Q: The target is NADH-quinone oxidoreductase subunit C from an unclassified Bacteroidota, possibly just one domain of it: MPAIPTEIIEEKLKARFPESILQSVMHDIHTLVVDKNKILEIIKYLYEEETLGFRFLTTLCGLHFPKQTGAEIGAMYQLHNLETNTRIRLKAFMPVEKPEIDSVTPVFSSANWQERETYDFFGIIFKGHPNLKRILNLDTMEVFPLRKEYPLQENTRKDKDDKWFGR

The starting binder is a nanobody: QVKLQESGGGLVQPGESLTLSCAVSVRLLSFFSLGWYRQAPGKQREMVASIILGRIINYLDSVKGRFTVSRDNTKNTVKLQMNSLKPEDTAIYYCNATYIEFDEEEEYWGQGTQVTVSS

Predicted starting complex, target first:
């Protein structure tokens, strides 16, 4: 099936969410910067609207732009409509002092792990996430004084990648 | 190509006002974060005022209450109203526009306009 035209996606989003589409550009993938307070509603609309049908979340990660004062922390979502082979990217930004955004796990259960990882690396609080806990806090399990049968903690941590901090 | 052109600088007395204007050669100004920066001789360039993502307005502490940044999306201009000017405000003032594309911030600068507040 033919790709969904950029103009159609933008027109529908602006009609449904006036004032919430802050930027719209075509780079490698159609990218929209949206109001963080509307992220869940926008993603739900993109999922459910029959002519849009973005039913796959392929990537969720954090962004950090320190010079973007008052909107330094971002969440990036890459969505895919497989039937039309159409991809879009959403970005929502929030202040580093209060980095909160609605969880999209109500629409994409696959976001569960990705939001936890993003929380751990960027400190973004995904409101409504069913199990948003810091991995580092779990690693300080001294409240369970070393039980002999408790598995030794492996010296594993997720490597911090430049892609995660500059993308 | 994005081009920025500042105007409105000049020589003024302390306590007077100036309005700086920046014409931005783009189709849709609303898609840019906009700012005014200044650089005094021998000093680092510093942010004076900004409009981030069309919504978040920031000011340098020393100009809060005296300066007001605004934009006109129909005329593709960004303005800096500078009231109660002080000799310490003497600097070259630069207009800045930024745009985030993919993972990178694209940044454009004007040539600058001189503001001199006599002592």

How does it sit?

A: Every structure and binding outcome here is predicted, not measured. Numbering is sequential along each chain, with no antibody scheme. The binder's CDR1 meets target Gln23. CDR2 lies against the target's Gln68–Ala71 loop and Phe93, with binder Arg55 forming a salt bridge to target Asp35. CDR3 reaches target Val25, His27, Phe65 and Phe93.

Q: What does tyrosine in place of the binder's Asn58 do?

A: Asn58 rests on target Thr69 and hydrogen-bonds to its backbone. The variant is a far poorer predicted binder, with no reliable pose. A bulky ring probably cannot reproduce the short amide's bond.

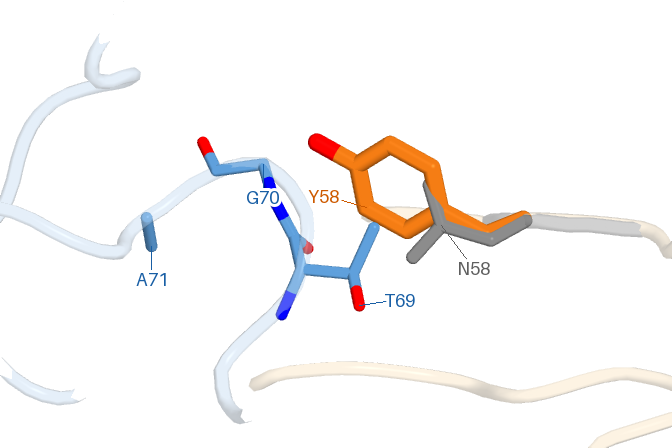
Tyrosine in place of Asn58, overlaid on the earlier pose near target Thr69, Gly70 and Ala71, with the old side chain gray, the new orange and target residues blue. Here and below, any dashes link polar atoms that lie close in one sampled model; the description keeps to bonds found in a majority of the models.

Q: What about arginine in place of both Ile56 and Glu101, with glutamate in place of Asp103?

A: Ile56 lies against target Gly70 and Ala71, Glu101 against His27, and Asp103 grazes Leu63 and Phe65. Together the edits are predicted to impair binding severely. No dependable pose emerges, so the blame cannot be divided.

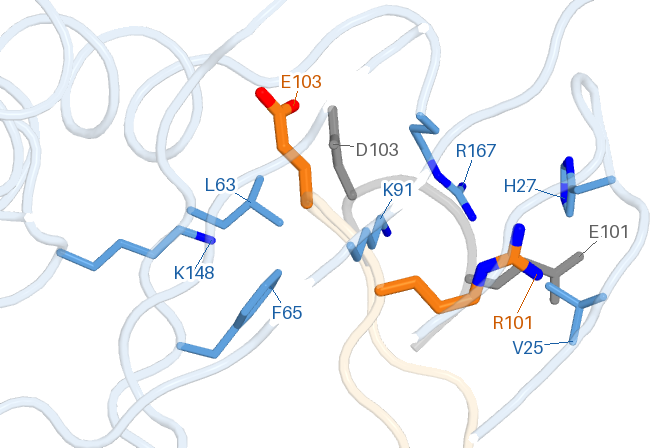
Arginine in place of Glu101 and glutamate in place of Asp103, near target His27, Leu63 and Phe65.

Q: And methionine in place of Phe31, lysine in place of Leu53 and tyrosine in place of Phe102?

A: Phe31 contacts target Gln23, including a backbone hydrogen bond. Leu53 sits against target Gln68 and Phe93, while Phe102 brushes Asp28, Arg89 and Lys91. This variant underperforms badly in silico and finds no convincing placement. Burying lysine's charge beside Phe93 is one possible cost.

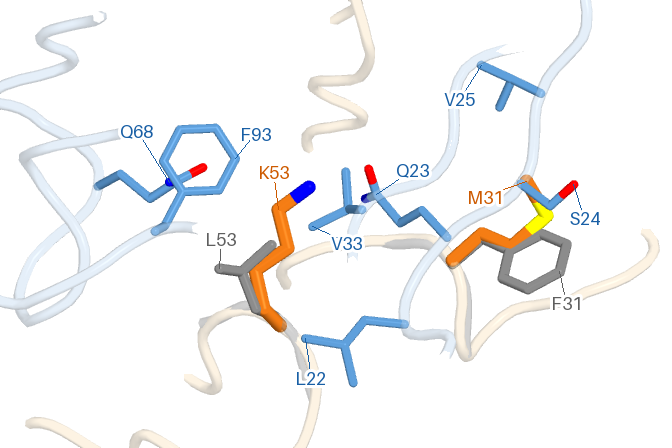
Lysine in place of Leu53 and methionine in place of Phe31, overlaid near target Gln23, Gln68 and Phe93.

Q: Suppose the only edit is valine in place of Leu53?

A: This shortens the side chain touching target Gln68 and Phe93. It is predicted to diminish binding, and the pose becomes uncertain. Leucine's reach may matter as well as its hydrophobicity.

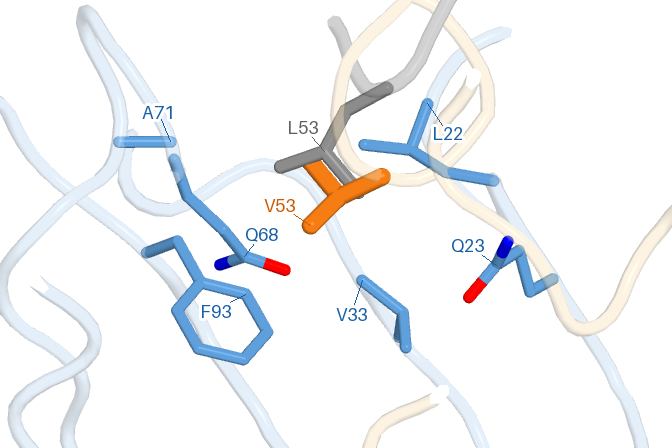
Valine in place of Leu53, near target Val33, Gln68 and Phe93.

Q: How about aspartate in place of Ile52, tyrosine in place of Leu53 and valine in place of Ile56?

A: The original trio lies along target Gln68, Phe93, Gly70 and Ala71. Predicted binding is sharply impaired, with no trustworthy pose. Changing charge and shape together plausibly spoils CDR2's fit.

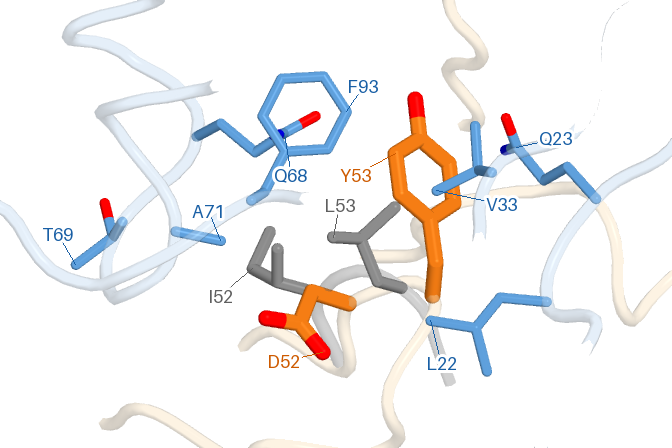
Tyrosine in place of Leu53 and aspartate in place of Ile52, overlaid near target Gln68 and Phe93.

Q: What of glutamate in place of Ser30 and aspartate in place of Glu104?

A: Ser30 only skims target Leu22, and Glu104 has no steady partner. The variant far outperforms the start in silico and becomes the current lead. In a shifted pose, Glu30 lies on target Val25 and bonds through its backbone to Gln23, which binder Phe31 releases. Asp104 grazes target Phe65. Binder Phe32 gains target Gln68 as Leu53 loses it, and binder Arg27 pairs with target Glu10, though near the like-charged Lys14. The benefit may lie in this overall reseating, and neither edit can be credited alone.

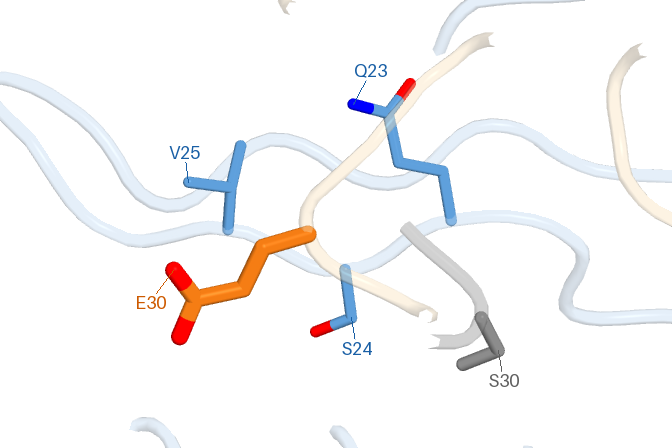
Glutamate in place of Ser30, with the old binder overlaid on the new pose, near target Gln23, Ser24 and Val25.

Q: On that lead, what does arginine in place of Gly54 do?

A: Gly54 makes no lasting target contact. The result is a much poorer predicted binder. Arg54 reaches target Leu22 and the Ile21 backbone, but the pose moves. Binder Phe31 regains target Gln23, while Glu30 loses its bond there and Arg27 its salt bridge. In this setting, the rearrangement seems to cost more than arginine adds.

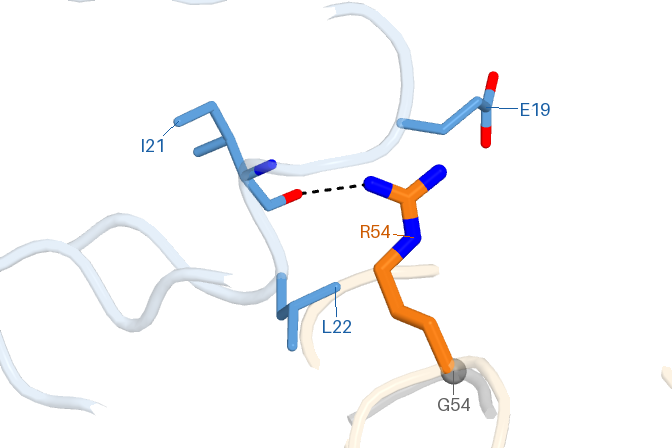
Arginine in place of Gly54, near target Glu19, Ile21 and Leu22.

Q: And phenylalanine in place of Leu29, threonine in place of Asp103 and glutamate in place of Asp104?

A: Leu29 shares a backbone hydrogen bond with target Ser24. Both aspartates brush target Phe65, and Asp103 also skims Leu63 and Lys148. The combination is predicted to diminish binding greatly. Phe29 and Glu104 lack steady partners, and Thr103 touches only lightly. The pose shifts, breaking the Glu30 and Arg27 bonds, so weaker CDR1 anchoring may contribute.

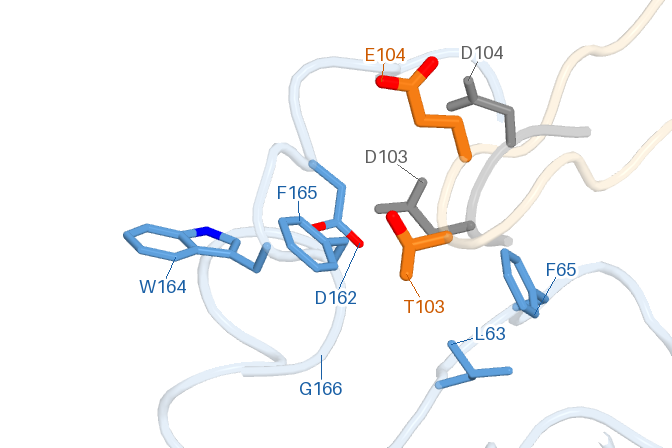
Threonine in place of Asp103 and glutamate in place of Asp104, near target Leu63, Phe65 and Trp164.

Q: What about threonine in place of Ser33, tyrosine in place of Asn58 and methionine in place of Asp104?

A: Ser33 grazes target Gln68, Asn58 holds Thr69, and Asp104 grazes Phe65. The variant falls far short of the current lead in silico, with no settled pose. Tyr58 is the likeliest cause, given its result alone.

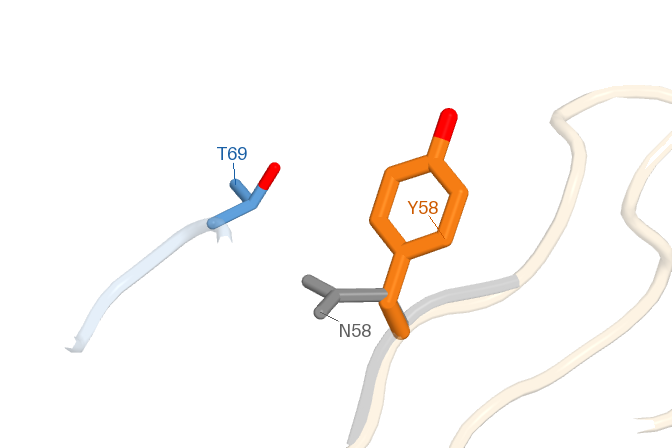
Tyrosine in place of Asn58, overlaid near target Thr69.

Q: Does leucine in place of Ile52 matter?

A: Ile52 nestles against target Gln68 and Thr69. The edit is predicted to impair binding heavily, leaving the pose unresolved. These side chains are isomers, so the position of the branch probably matters to the fit.

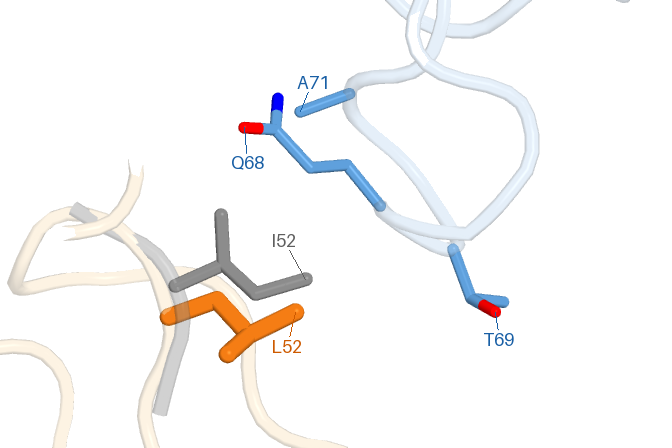
Leucine in place of Ile52, near target Gln68, Thr69 and Ala71.

Q: And isoleucine in place of Leu29, proline in place of Ser33 and glutamate in place of Arg55?

A: Leu29 bonds to target Ser24, and Ser33 brushes Gln68. Arg55 touches target Leu22, bonds to the Glu19 backbone and pairs with Asp35. This is a far poorer predicted binder, without a credible pose. Glutamate could be repelled by Asp35, though that edit is not isolated.

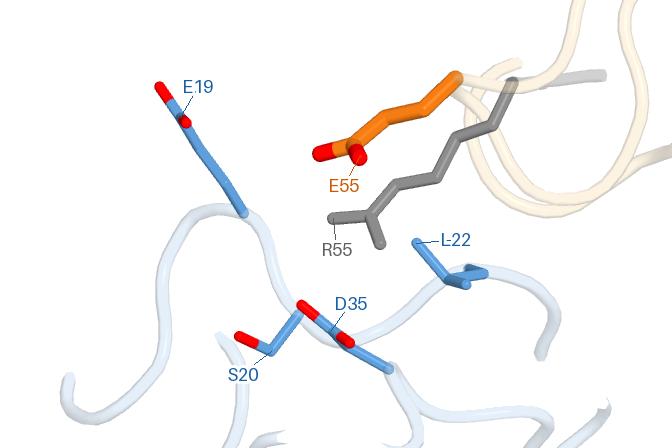
Glutamate in place of Arg55, near target Glu19, Leu22 and Asp35.

Q: What happens with glycine in place of Leu29?

A: Leu29's link to target Ser24 runs through the backbone. The edit is predicted to improve binding, and this variant becomes the current lead. The backbones of Gly29 and binder Phe31 now bond to target Gln23, and binder Phe102 meets target Arg89. Binder Arg27 leaves both target Glu10 and Lys14. Glycine's flexibility may let CDR1 settle against the strand.

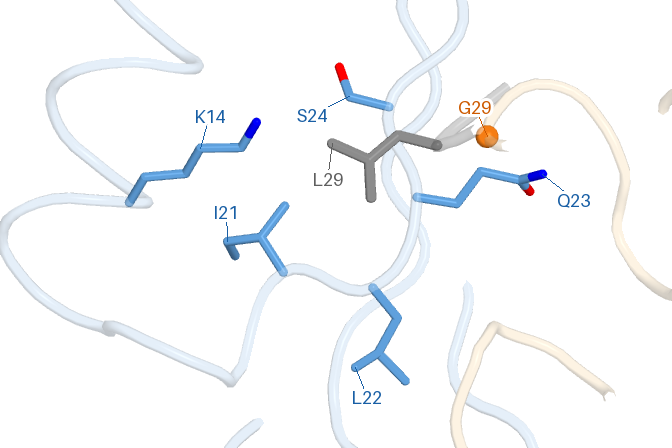
Glycine in place of Leu29, near target Leu22, Gln23 and Ser24.

Q: How about arginine in place of Gly54, serine in place of Tyr99 and proline in place of Asp103?

A: Gly54 has no steady partner, Tyr99 leans on and hydrogen-bonds to target His27, and Asp103's backbone bonds to target Lys148. The set is predicted to boost binding and is carried forward as the current lead.

The pose shifts. Arg54 rests on target Leu22, Ser99 makes no steady contact, and Pro103 sits against target Phe65 and Gln68, with a backbone bond to the latter. Binder Gly29 and Glu30 release target Gln23, Glu30 takes up His27, and Arg27 bonds to the Ser24 backbone. Proline may stiffen CDR3 usefully, but no edit is isolated. Arg54's effect appears to depend on its surroundings.

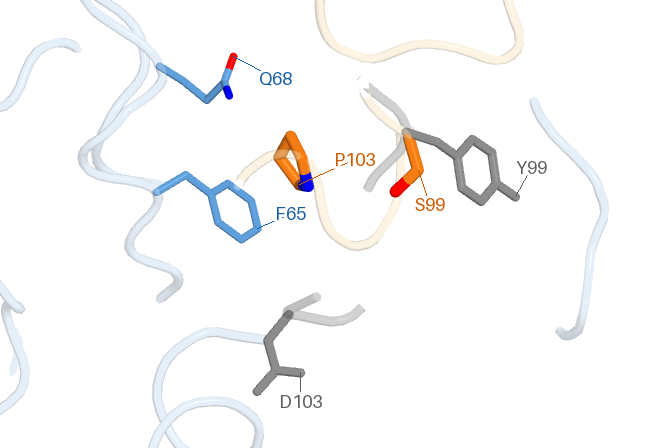
Proline in place of Asp103 and serine in place of Tyr99, with the old binder overlaid on the new pose, near target Phe65 and Gln68.

Q: What of tryptophan in place of Leu53, with tyrosine in place of both Ile56 and Asp104?

A: Leu53 now contacts target Val33 and Phe93, and Ile56 covers Gly70 and Ala71. Asp104 lies against target Phe65 and hydrogen-bonds to Lys67 and Gln68. The variant underperforms by a wide margin in silico and has no reliable pose. The large rings may crowd these sites.

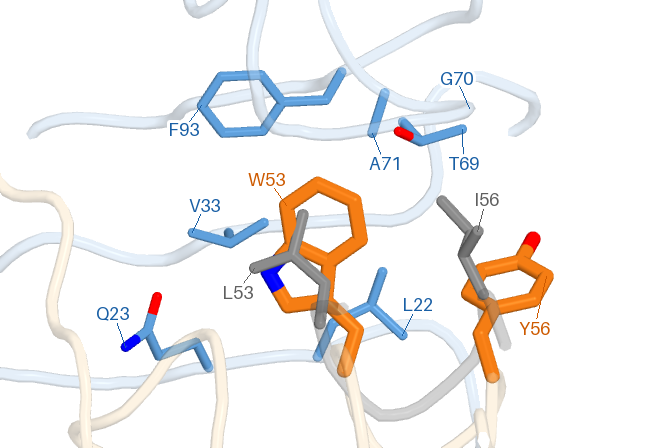
Tryptophan in place of Leu53 and tyrosine in place of Ile56, near target Val33, Gly70, Ala71 and Phe93.

Q: And phenylalanine in place of Glu30, with glutamine in place of Asp104?

A: Glu30 hydrogen-bonds to target His27, and Asp104 grips the Phe65–Gln68 loop. Predicted binding is greatly diminished. In an altered pose, Phe30 lies on His27 and its backbone bonds to target Gln23, but Gln104 has no steady contact. Losing aspartate's hydrogen bonds plausibly contributes.

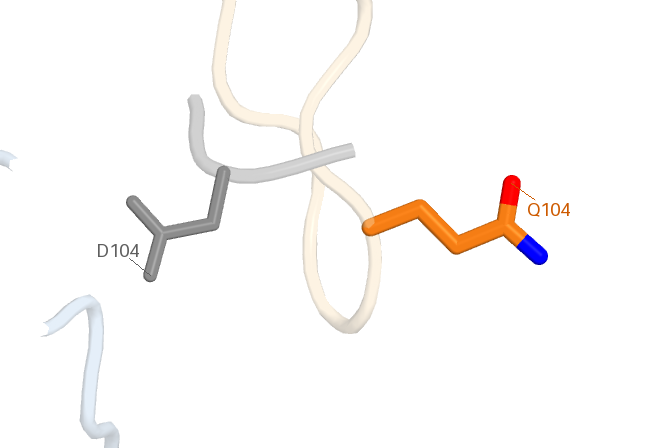
Glutamine in place of Asp104, with the old binder overlaid on the new pose and no target residue close enough to draw.

Q: Which design comes out best overall?

A: The one carrying Gly29, Glu30, Arg54, Ser99, Pro103 and Asp104. It is a far better predicted binder than the start, with a confidently modelled interface: QVKLQESGGGLVQPGESLTLSCAVSVRLGEFFSLGWYRQAPGKQREMVASIILRRIINYLDSVKGRFTVSRDNTKNTVKLQMNSLKPEDTAIYYCNATSIEFPDEEEYWGQGTQVTVSS

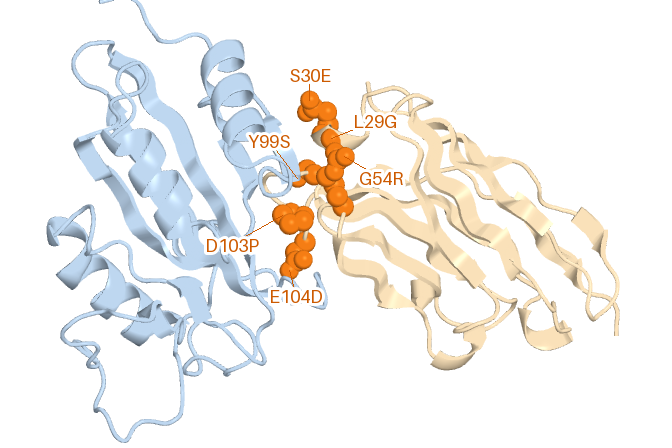
The whole final complex, with the target pale blue, the binder pale orange and side chains that differ from the start as orange spheres.

Q: What does this target want from a binder?

A: The predictions favor closely fitting aliphatic side chains in the binder's CDR2: Ile52 against target Gln68 and Thr69, Leu53 against Val33 and Phe93, and Ile56 over Gly70 and Ala71. Beside them, they favor a positive Arg55 facing target Asp35 and a short amide, Asn58, at the Thr69 backbone.

In CDR1, they favor a flexible Gly29, a polar Glu30 at target His27, Phe31's backbone at Gln23, and the aromatic Phe32 against Phe65 and Phe93. In CDR3, the favored combination sets Pro103 and the short, acidic Asp104 on the target's Phe65–Gln68 loop, with binder Glu105 pairing with target Lys148.

They disfavor leucine at binder position 52, valine at 53, tyrosine at 58, and arginine at 54 without its accompanying edits. Large rings at 53 and 56, a negative charge at 55 and longer side chains at 104 also look risky, though that evidence comes only from combined edits.